Target, an N-acetylmuramoyl-L-alanine amidase domain-containing protein: MKFNRKYELGNNEGSSQLATHQYIIIHDTGNDNNKGINSGRNEAIYMSNHWQNAYTHAIVDDNDIYIVGTPPYVAYGAGAIANQRSPFQIELAHVNSQARFNKSYKMYIEAIKYFAKKYNIPLTLDTSGNGIKSHLWVSENIWGDHTDPYGYLKKWGISKAQLIKDLGAKTAKNNDYYDRALQVRAKTKVSRYRDLSFKRKVDTFPKGTLFDIYATIKYKNITRFKLANGLFITSNKAYVKRLK

Starting binder, a 126-residue nanobody (VHH): EVQLVESGGGLVQPGGSLRLSCAASGFSLSDDPWIHWVRRAPGKGEELVARIRPKYGKTYYADSVKGRFTISADISKNTAYLQMNSLRVEDTAVYYCARDNLDDDDDSPSDYFFHWGQGTLVTVSS

A model of the two together, with the target as the first chain:
């Protein structure tokens, strides 16, 4: 996950309190006057310059995920009680087309799931206990008068049911495949291929062969190991053992 | 491997000074991390002391240490420092150096949010 940290608070800006790992709070900016090509950047700049009034950890548009508040320190997004319970709060910036929304929404979901995994927060939406909380849920159950993000999501065709489904969808990670390595040893015969789908086999190597891994490439719901010569091998833990 | 090694702790009288060092390896301070000094006093939880973002020179201090402590970094030595002046008995703690783990390549739940050093003990006592 890549983040734009250019507008991140510093120089004694924001809170120094560590949050408890209970909630990820989700928002939209509610700003239809700022939906142009730089809408996320403009929100991040504004928020960083007015942090004393309110700020979240992240703002996302179709270009970047902008960091403003430093996780897992408290942000000022949802009132003191909810803020103390949330190591990550995120704003979805407004945009002016379905294509831009679809891209920004995908990044929003990816960031939410990334930080939920990192902080061991369940992906359950608006339930009792720990989990993902809309600003609406915070307002109804703790403090405030906000309804975000549901109105904006609905405007672009995302129902609450669809949001629940998208939060609960598995990432493309499969535990049978390594997510990275620098070097592996073959546990059985291992073939090298020209392509990620393993349709164009080049050659086969015996058990015990060492492979130096140049890169790990995502392919559908799994990974492949790329060698320096541009060929690919399996990353399946049944076939290789990670040494590094 | 990310490693952080603290040094410079010790026994000091109230009003005295110490300088802590945090030597980093396995990453560069130019890679745009925050480096944190966090302390844990006996019977208390962890408290942020100060943090620095060396790439941009941004700093943050807890209210309890503002005006007394100064965080700095030397990118060429890959080292962060905490200069502690006007020390008080309540500054007695184990001081840890930590790096954030907002790493684009690591989405696995491990140390949650920090890579931690081993800590260095600071005792302020008459």
């Amino acid at each position: 996950m890549k983040f734009n940290r250019k507008y991140e608070l510093g120089n004694n800006e924001g809170s120094s309190q560590l949050a408890t790992h209970q909630y990820i709070i989700i928002h939209d900016t509610g700003n239809d006057n700022n939906k142009g090509i730089n809408s996320g950047r403009n929100e991040a700049i504004y928020m960083s310059n007015h942090w004393q009034n309110a700020y979240t950890h992240a703002i996302v548009d179709d270009n970047d995920i902008y960091i403003v508040g430093t996780p897992p320190y408290v942000a000022y997004g949802a009132g003191a009680i909810a803020n103390q319970r949330s190591p990550f709060q995120i704003e979805l910036a407004h945009v002016n087309s379905q294509a831009r929304f679809n891209k920004s929404y995908k990044m929003y979901i990816e960031a939410i799931k990334y930080f939920a995994k990192k902080y061991n927060i369940p992906l359950t939406l608006d339930t009792s206990g720990n989990g993902i909380k809309s600003h609406l849920w915070v307002s109804e159950n703790i403090w405030g008068d906000h309804t975000d993000p549901y109105g904006y999501l609905k405007k672009w065709g995302i129902s609450k049911a669809q949001l629940i489904k998208d939060l609960g969808a598995k990432t493309a990670k499969n535990n049978d495949y390594y997510d990275r390595a620098l070097q592996v040893r073959a546990k059985t015969k291992v073939s090298r291929y020209r392509d990620l789908s393993f349709k164009r086999k080049v050659d086969t190597f015996p058990k015990g062969t060492l492979f130096d891994i140049y890169a790990t490439i995502k392919y559908k719901n799994i990974t492949r190991f790329k060698l320096a010569n541009g060929l690919f091998i399996t990353s399946n833990k049944a076939y290789v053992k990670r040494l590094k | 491997e990310v490693q952080l090694v603290e040094s410079g702790g010790g026994l000091v009288q109230p009003g005295g000074s110490l300088r802590l060092s945090c030597a980093a390896s396995g990453f560069s301070l130019s890679d745009d991390p925050w480096i944190h000094w966090v302390r844990r006093a006996p019977g208390k939880g962890e408290e942020l002391v100060a943090r620095i973002r060396p790439k941009y020179g941004k700093t943050y201090y807890a209210d309890s240490v503002k005006g007394r402590f100064t965080i700095s970094a030397d990118i060429s030595k890959n080292t962060a420092y905490l200069q502690m002046n006007s020390l008080r008995v309540e500054d007695t703690a184990v001081y840890y150096c930590a790096r954030d783990n907002l790493d684009d390549d690591d989405d696995s739940p491990s140390d949650y949010f920090f890579h931690w050093g081993q800590g260095t003990l600071v005792t302020v006592s008459s």

The site centres on the target's N-terminal loop, roughly F3 to S16, together with the loop at T70 to Y73 and the helix bearing F115, K117 and K118. At the start, the binder's CDR1 and CDR2 lie along the N-terminal loop, while CDR3 reaches target F3, R5 and the helix. Numbering runs sequentially along each chain and follows no antibody scheme. All structures and binding effects here are model predictions, and experiments might show something different.

Candidate 1 is W34Y/S108D/Y112L, which in our computational screen is predicted to weaken binding. In the starting design, W34 of CDR1 hydrogen-bonds to target E8 and rests against E8 and G10, while S108 and Y112 of CDR3 make no lasting contact. The candidate cannot be placed reliably on the target, so its new contacts are unknown. Tyrosine may fail to reproduce the indole's broad face and hydrogen-bond geometry, though the CDR3 edits could also contribute.

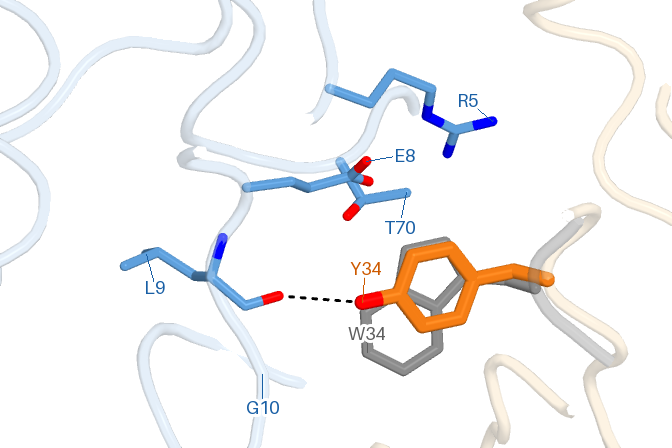
W34Y, with the old side chain in gray, the new one in orange, and target residues including E8 and G10 in blue. Each close-up shows one of several predicted models, with close polar atoms joined by dashes; some don't hold up in repeat predictions, and the text doesn't count them.

Candidate 2, K58T/D100W/L102W, seems to hurt predicted binding. In the running best, K58 of CDR2 hydrogen-bonds to the backbone of target E8. In CDR3, D100 forms a salt bridge with target R5, and L102 sits against target F3 and F115. No trustworthy pose emerges after the edits. Threonine lacks lysine's reach, and the two tryptophans remove a charge pair and may crowd the hydrophobic patch.

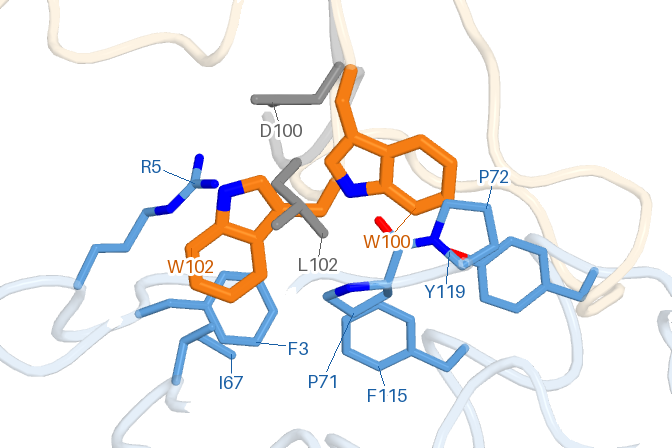
L102W and D100W overlaid on the earlier pose, near target F3, R5 and F115.

When W34H/L102Y/F113W is introduced as candidate 3, the modelled complex is weaker. The edits shrink the ring facing target E8, put a phenol where leucine meets target F3 and F115, and enlarge the CDR3 residue lying against target P72 and Y119. The resulting pose is uncertain. All the replacements are aromatic, which suggests that a ring alone is not enough and that shape matters.

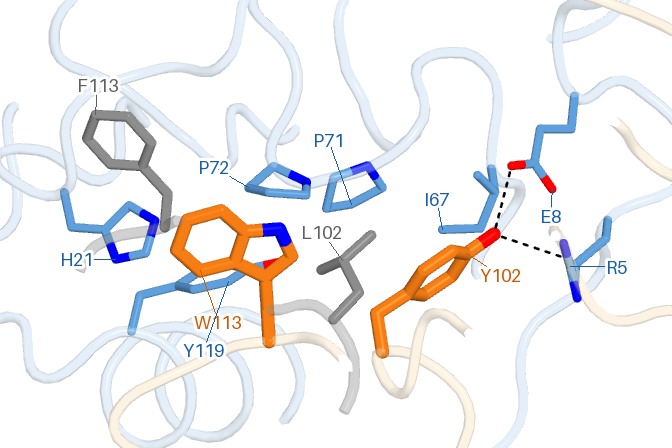
L102Y and F113W, with target R5, I67, P71, P72 and Y119.

Candidate 4 is D100S/L102H/D107E, and per the model it probably lowers affinity. Serine gives up the charge that pairs with target R5, and histidine brings polarity to leucine's hydrophobic contact. Glutamate keeps the charge that D107 offers target K117, but on a longer arm. The first two look the likelier causes, although there is no dependable pose to check this against.

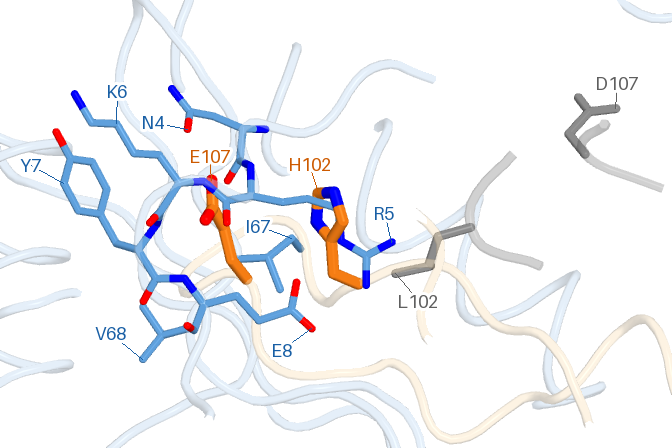
L102H and D107E overlaid on the earlier pose, with target N4 to E8, I67 and V68.

The takeaway for candidate 5, D100R/D104S/P109A, is that predicted binding deteriorates. Among these CDR3 residues, D104 has no stable partner and P109 only grazes target K117, whereas D100 pairs with target R5. The model finds no convincing placement for the candidate. Repulsion between the new arginine and target R5 is plausible, and losing the proline may also loosen the loop.

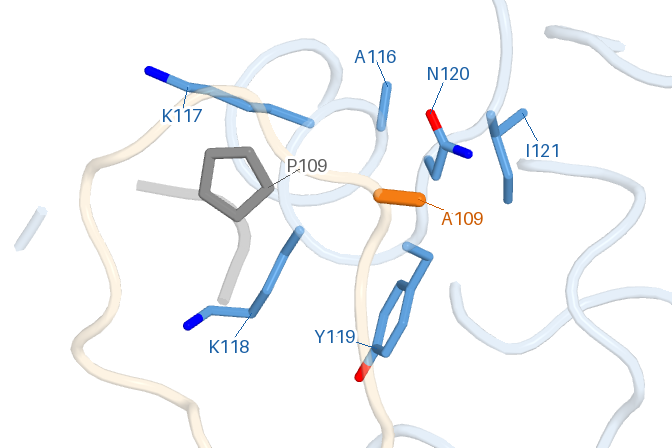
P109A overlaid on the earlier pose, beside target A116 to I121.

In our screen, candidate 6, R53M/D103K/Y112F, is predicted to strengthen binding. R53 of CDR2 hydrogen-bonds to the backbone of target R5, but also puts two positive charges close together. M53 gives up that bond and keeps the packing, presumably relieving the repulsion. In CDR3, D103 only brushes target M1 and Y114, whereas K103 makes a backbone hydrogen bond to Y114. Position 112 has no steady partner before or after.

The pose also shifts, bringing binder D32 and Y56 onto target R5, while binder D107 and F113 no longer hold steady contacts. No single edit can take the credit, and all three carry forward as the running best.

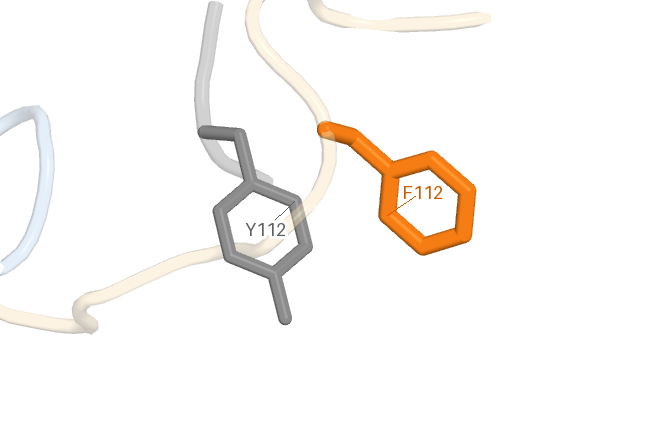
Y112F, with the old binder laid onto the new pose and no target residue close enough to draw.

Candidate 7, P33I/Y56F/D107N, seems not to matter for predicted binding. Position 33 of CDR1 skims target R5 either way. F56 in CDR2 lies against target R5 and K6 just as Y56 does, suggesting that the ring matters more than the hydroxyl. N107 gains a contact with target K117, while binder L102 loses its backbone hydrogen bond to target Y114, and the two changes may cancel. The edits are not kept.

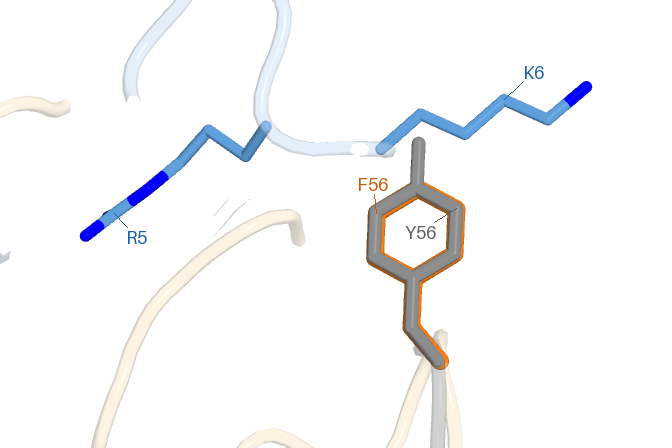
Y56F beside target R5 and K6.

With T59P/L102D/F113M introduced as candidate 8, the modelled complex is much weaker. T59 of CDR2 pairs backbone to backbone with target N11, an arrangement that proline, with its constrained ring and missing amide hydrogen, could disrupt. Binder L102 now nestles among target F3, R5, P71 and F115, a largely nonpolar setting where burying aspartate is likely costly. Binder F113 has no regular contact to lose. The new pose is too uncertain to separate these effects.

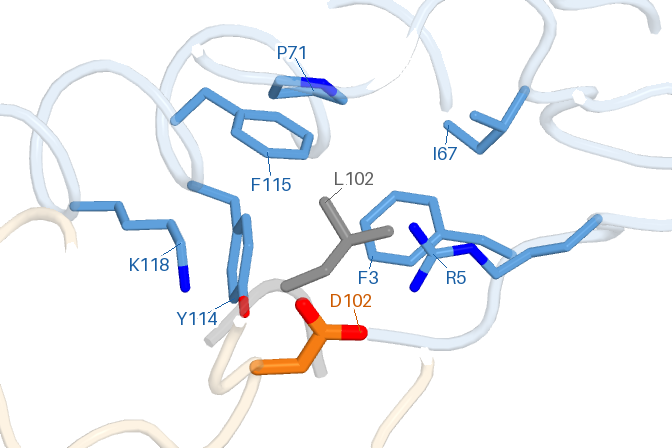
L102D among target F3, R5, P71, Y114 and F115.

Per the model, candidate 9, T59A/D100P/D105S, probably lowers affinity sharply. No reliable pose results. Alanine could in principle keep the backbone bond to target N11, and D105 in CDR3 has no settled contact in the running best. Suspicion therefore falls on D100P, which removes the salt bridge to target R5 and constrains the CDR3 backbone.

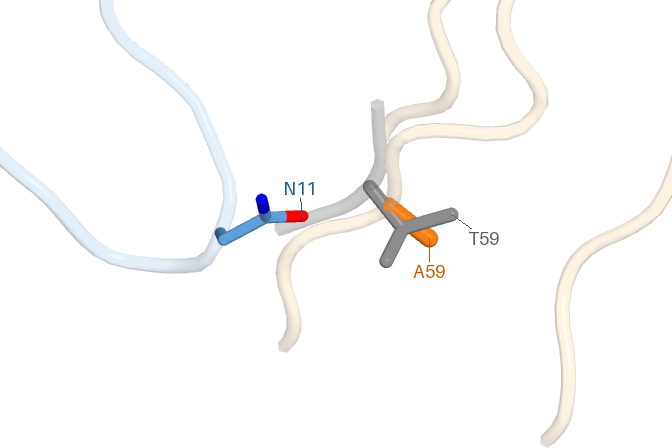
T59A overlaid on the earlier pose, next to target N11.

For candidate 10, K58L/L102V/P109H, the takeaway is that computed binding deteriorates badly. Binder K58 donates hydrogen bonds to the backbone of target K6 and E8, which a leucine side chain cannot do. Valine keeps position 102 hydrophobic but may be too short to span target F3, P71 and F115. Binder P109 has only a glancing contact with target N120. These readings rest on the old contacts, since the candidate has no clear placement.

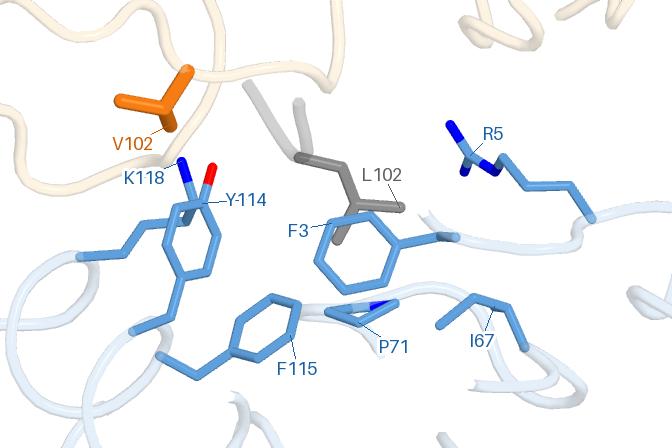
L102V overlaid on the earlier pose, among target F3, R5, P71 and F115.

Our screen predicts that candidate 11, D32Y/K58D/F114M, weakens binding greatly. D32 of CDR1 touches target R5 and hydrogen-bonds to it through its own backbone, while F114 of CDR3 has no consistent contact. The edited binder again lacks a credible pose. Aspartate at 58 would face backbone carbonyls and the acidic target E8 with a negative charge, a likely mismatch, and tyrosine at 32 may fit poorly beside target R5.

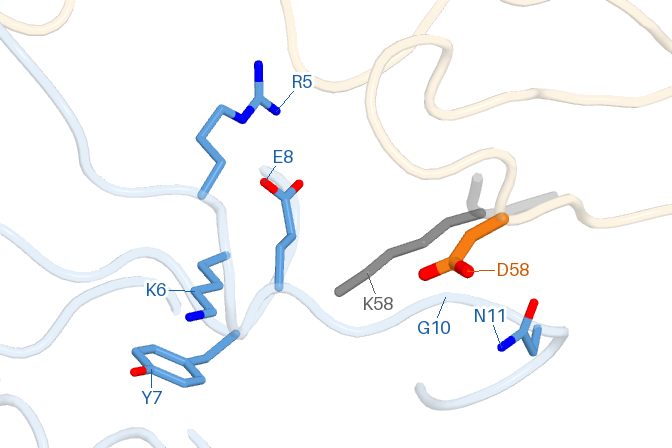
K58D overlaid on the earlier pose, with target K6, E8, G10 and N11.

Candidate 12, L29I/P33V/K103Y, seems to help predicted binding a great deal. Position 103 trades its backbone hydrogen bond to target Y114 for tyrosine packing against target F3, plausibly extending the hydrophobic contact made by binder L102. Elsewhere, framework K66 meets target N12, and binder D104 gains a backbone hydrogen bond to target K118. In CDR1, position 29 still has no steady contact and position 33 still only skims target R5, though either edit may act through loop shape. All three carry forward into the running best.

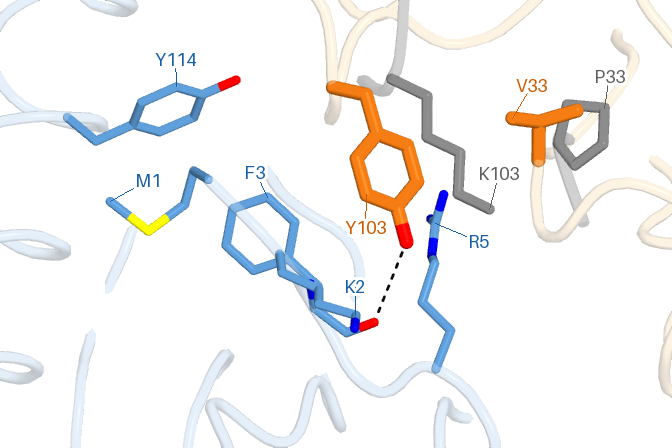
K103Y and P33V, with the old binder laid onto the new pose, near target M1, F3, R5 and Y114.

When candidate 13 introduces Y103D/D111S/F112Y into CDR3, the predicted complex is far weaker. D103 still touches target F3, but a small carboxylate is presumably a poor substitute for a ring there. F112, which in the running best lies against target L18 and Y73, loses those contacts as tyrosine, perhaps because the hydroxyl does not fit. Position 111 has no lasting contact either way. New packing of binder L102 on target I67 and binder D107 on target K117 does not make up the loss.

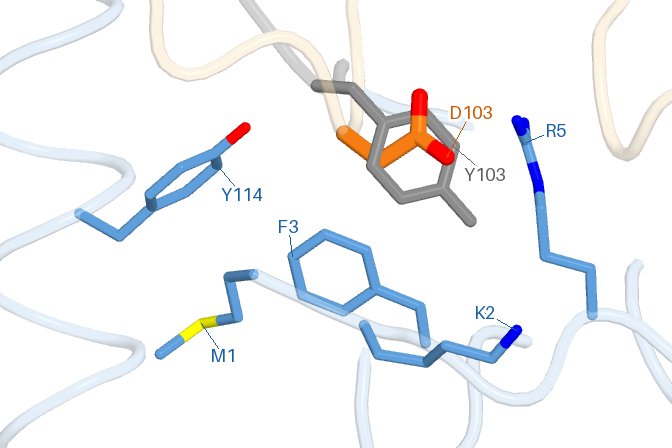
Y103D with target M1, K2, F3, R5 and Y114.

Candidate 14 is W34Y/Y56I/D105G, and per the model it probably lowers affinity by a wide margin. In the running best, W34 hydrogen-bonds to target E8, Y56 covers target R5 and K6, and D105 now leans on target Y114. Each is replaced by something smaller, and the model cannot settle on a pose. Lost packing and a more flexible CDR3 are reasonable explanations. W34Y also appears in candidate 1, but is never tested alone.

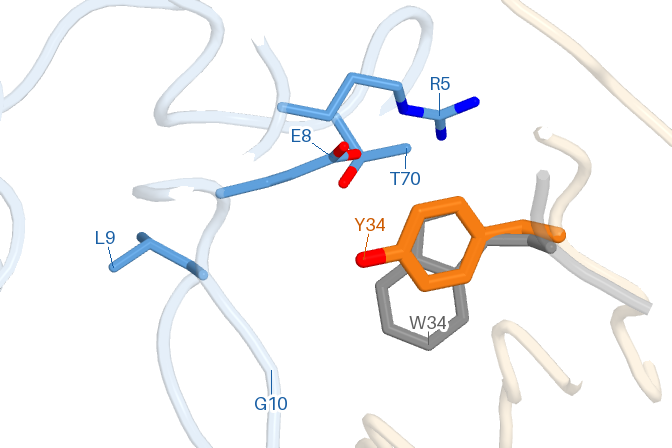
W34Y with target R5, E8, L9, G10 and T70.

The overall best is candidate 12, which differs from the start by L29I/P33V/R53M/D103Y/Y112F. It is predicted to bind far better than the starting design, with a confidently modelled interface.

Final sequence: EVQLVESGGGLVQPGGSLRLSCAASGFSISDDVWIHWVRRAPGKGEELVARIMPKYGKTYYADSVKGRFTISADISKNTAYLQMNSLRVEDTAVYYCARDNLYDDDDSPSDFFFHWGQGTLVTVSS

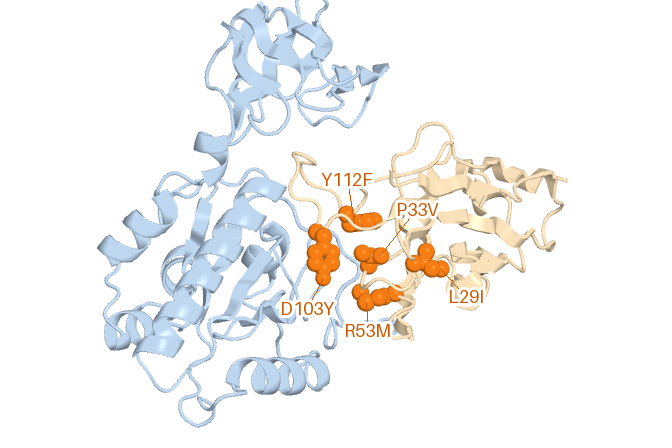
The whole final complex, with the target in pale blue, the binder in pale orange, and side chains that differ from the start as orange spheres.

The predictions favor a binder that surrounds target R5 with acidic and neutral side chains: D100 for the salt bridge, and D32, M53 and an aromatic ring at 56 for packing. Further along that target loop, they favor binder W34 against target E8, a long hydrogen-bond donor like K58 to reach the backbone, and an undisturbed T59, Y60 and Y61 stretch alongside target G10 to S16. The nonpolar surfaces appear best served by leucine at 102 among target F3, P71 and F115, tyrosine at 103 against target F3, and phenylalanine at 112 on target L18 and Y73, with binder L48 and R51 also meeting Y73.

Because every candidate combines edits, these preferences remain inferences. On that footing, the predictions argue against positive charge at binder 53 or 100, aspartate at 58, 102 or 103, proline at 59 or 100, and replacing W34, K58, D100 or L102, since every candidate that changes one of those four is predicted to bind more weakly.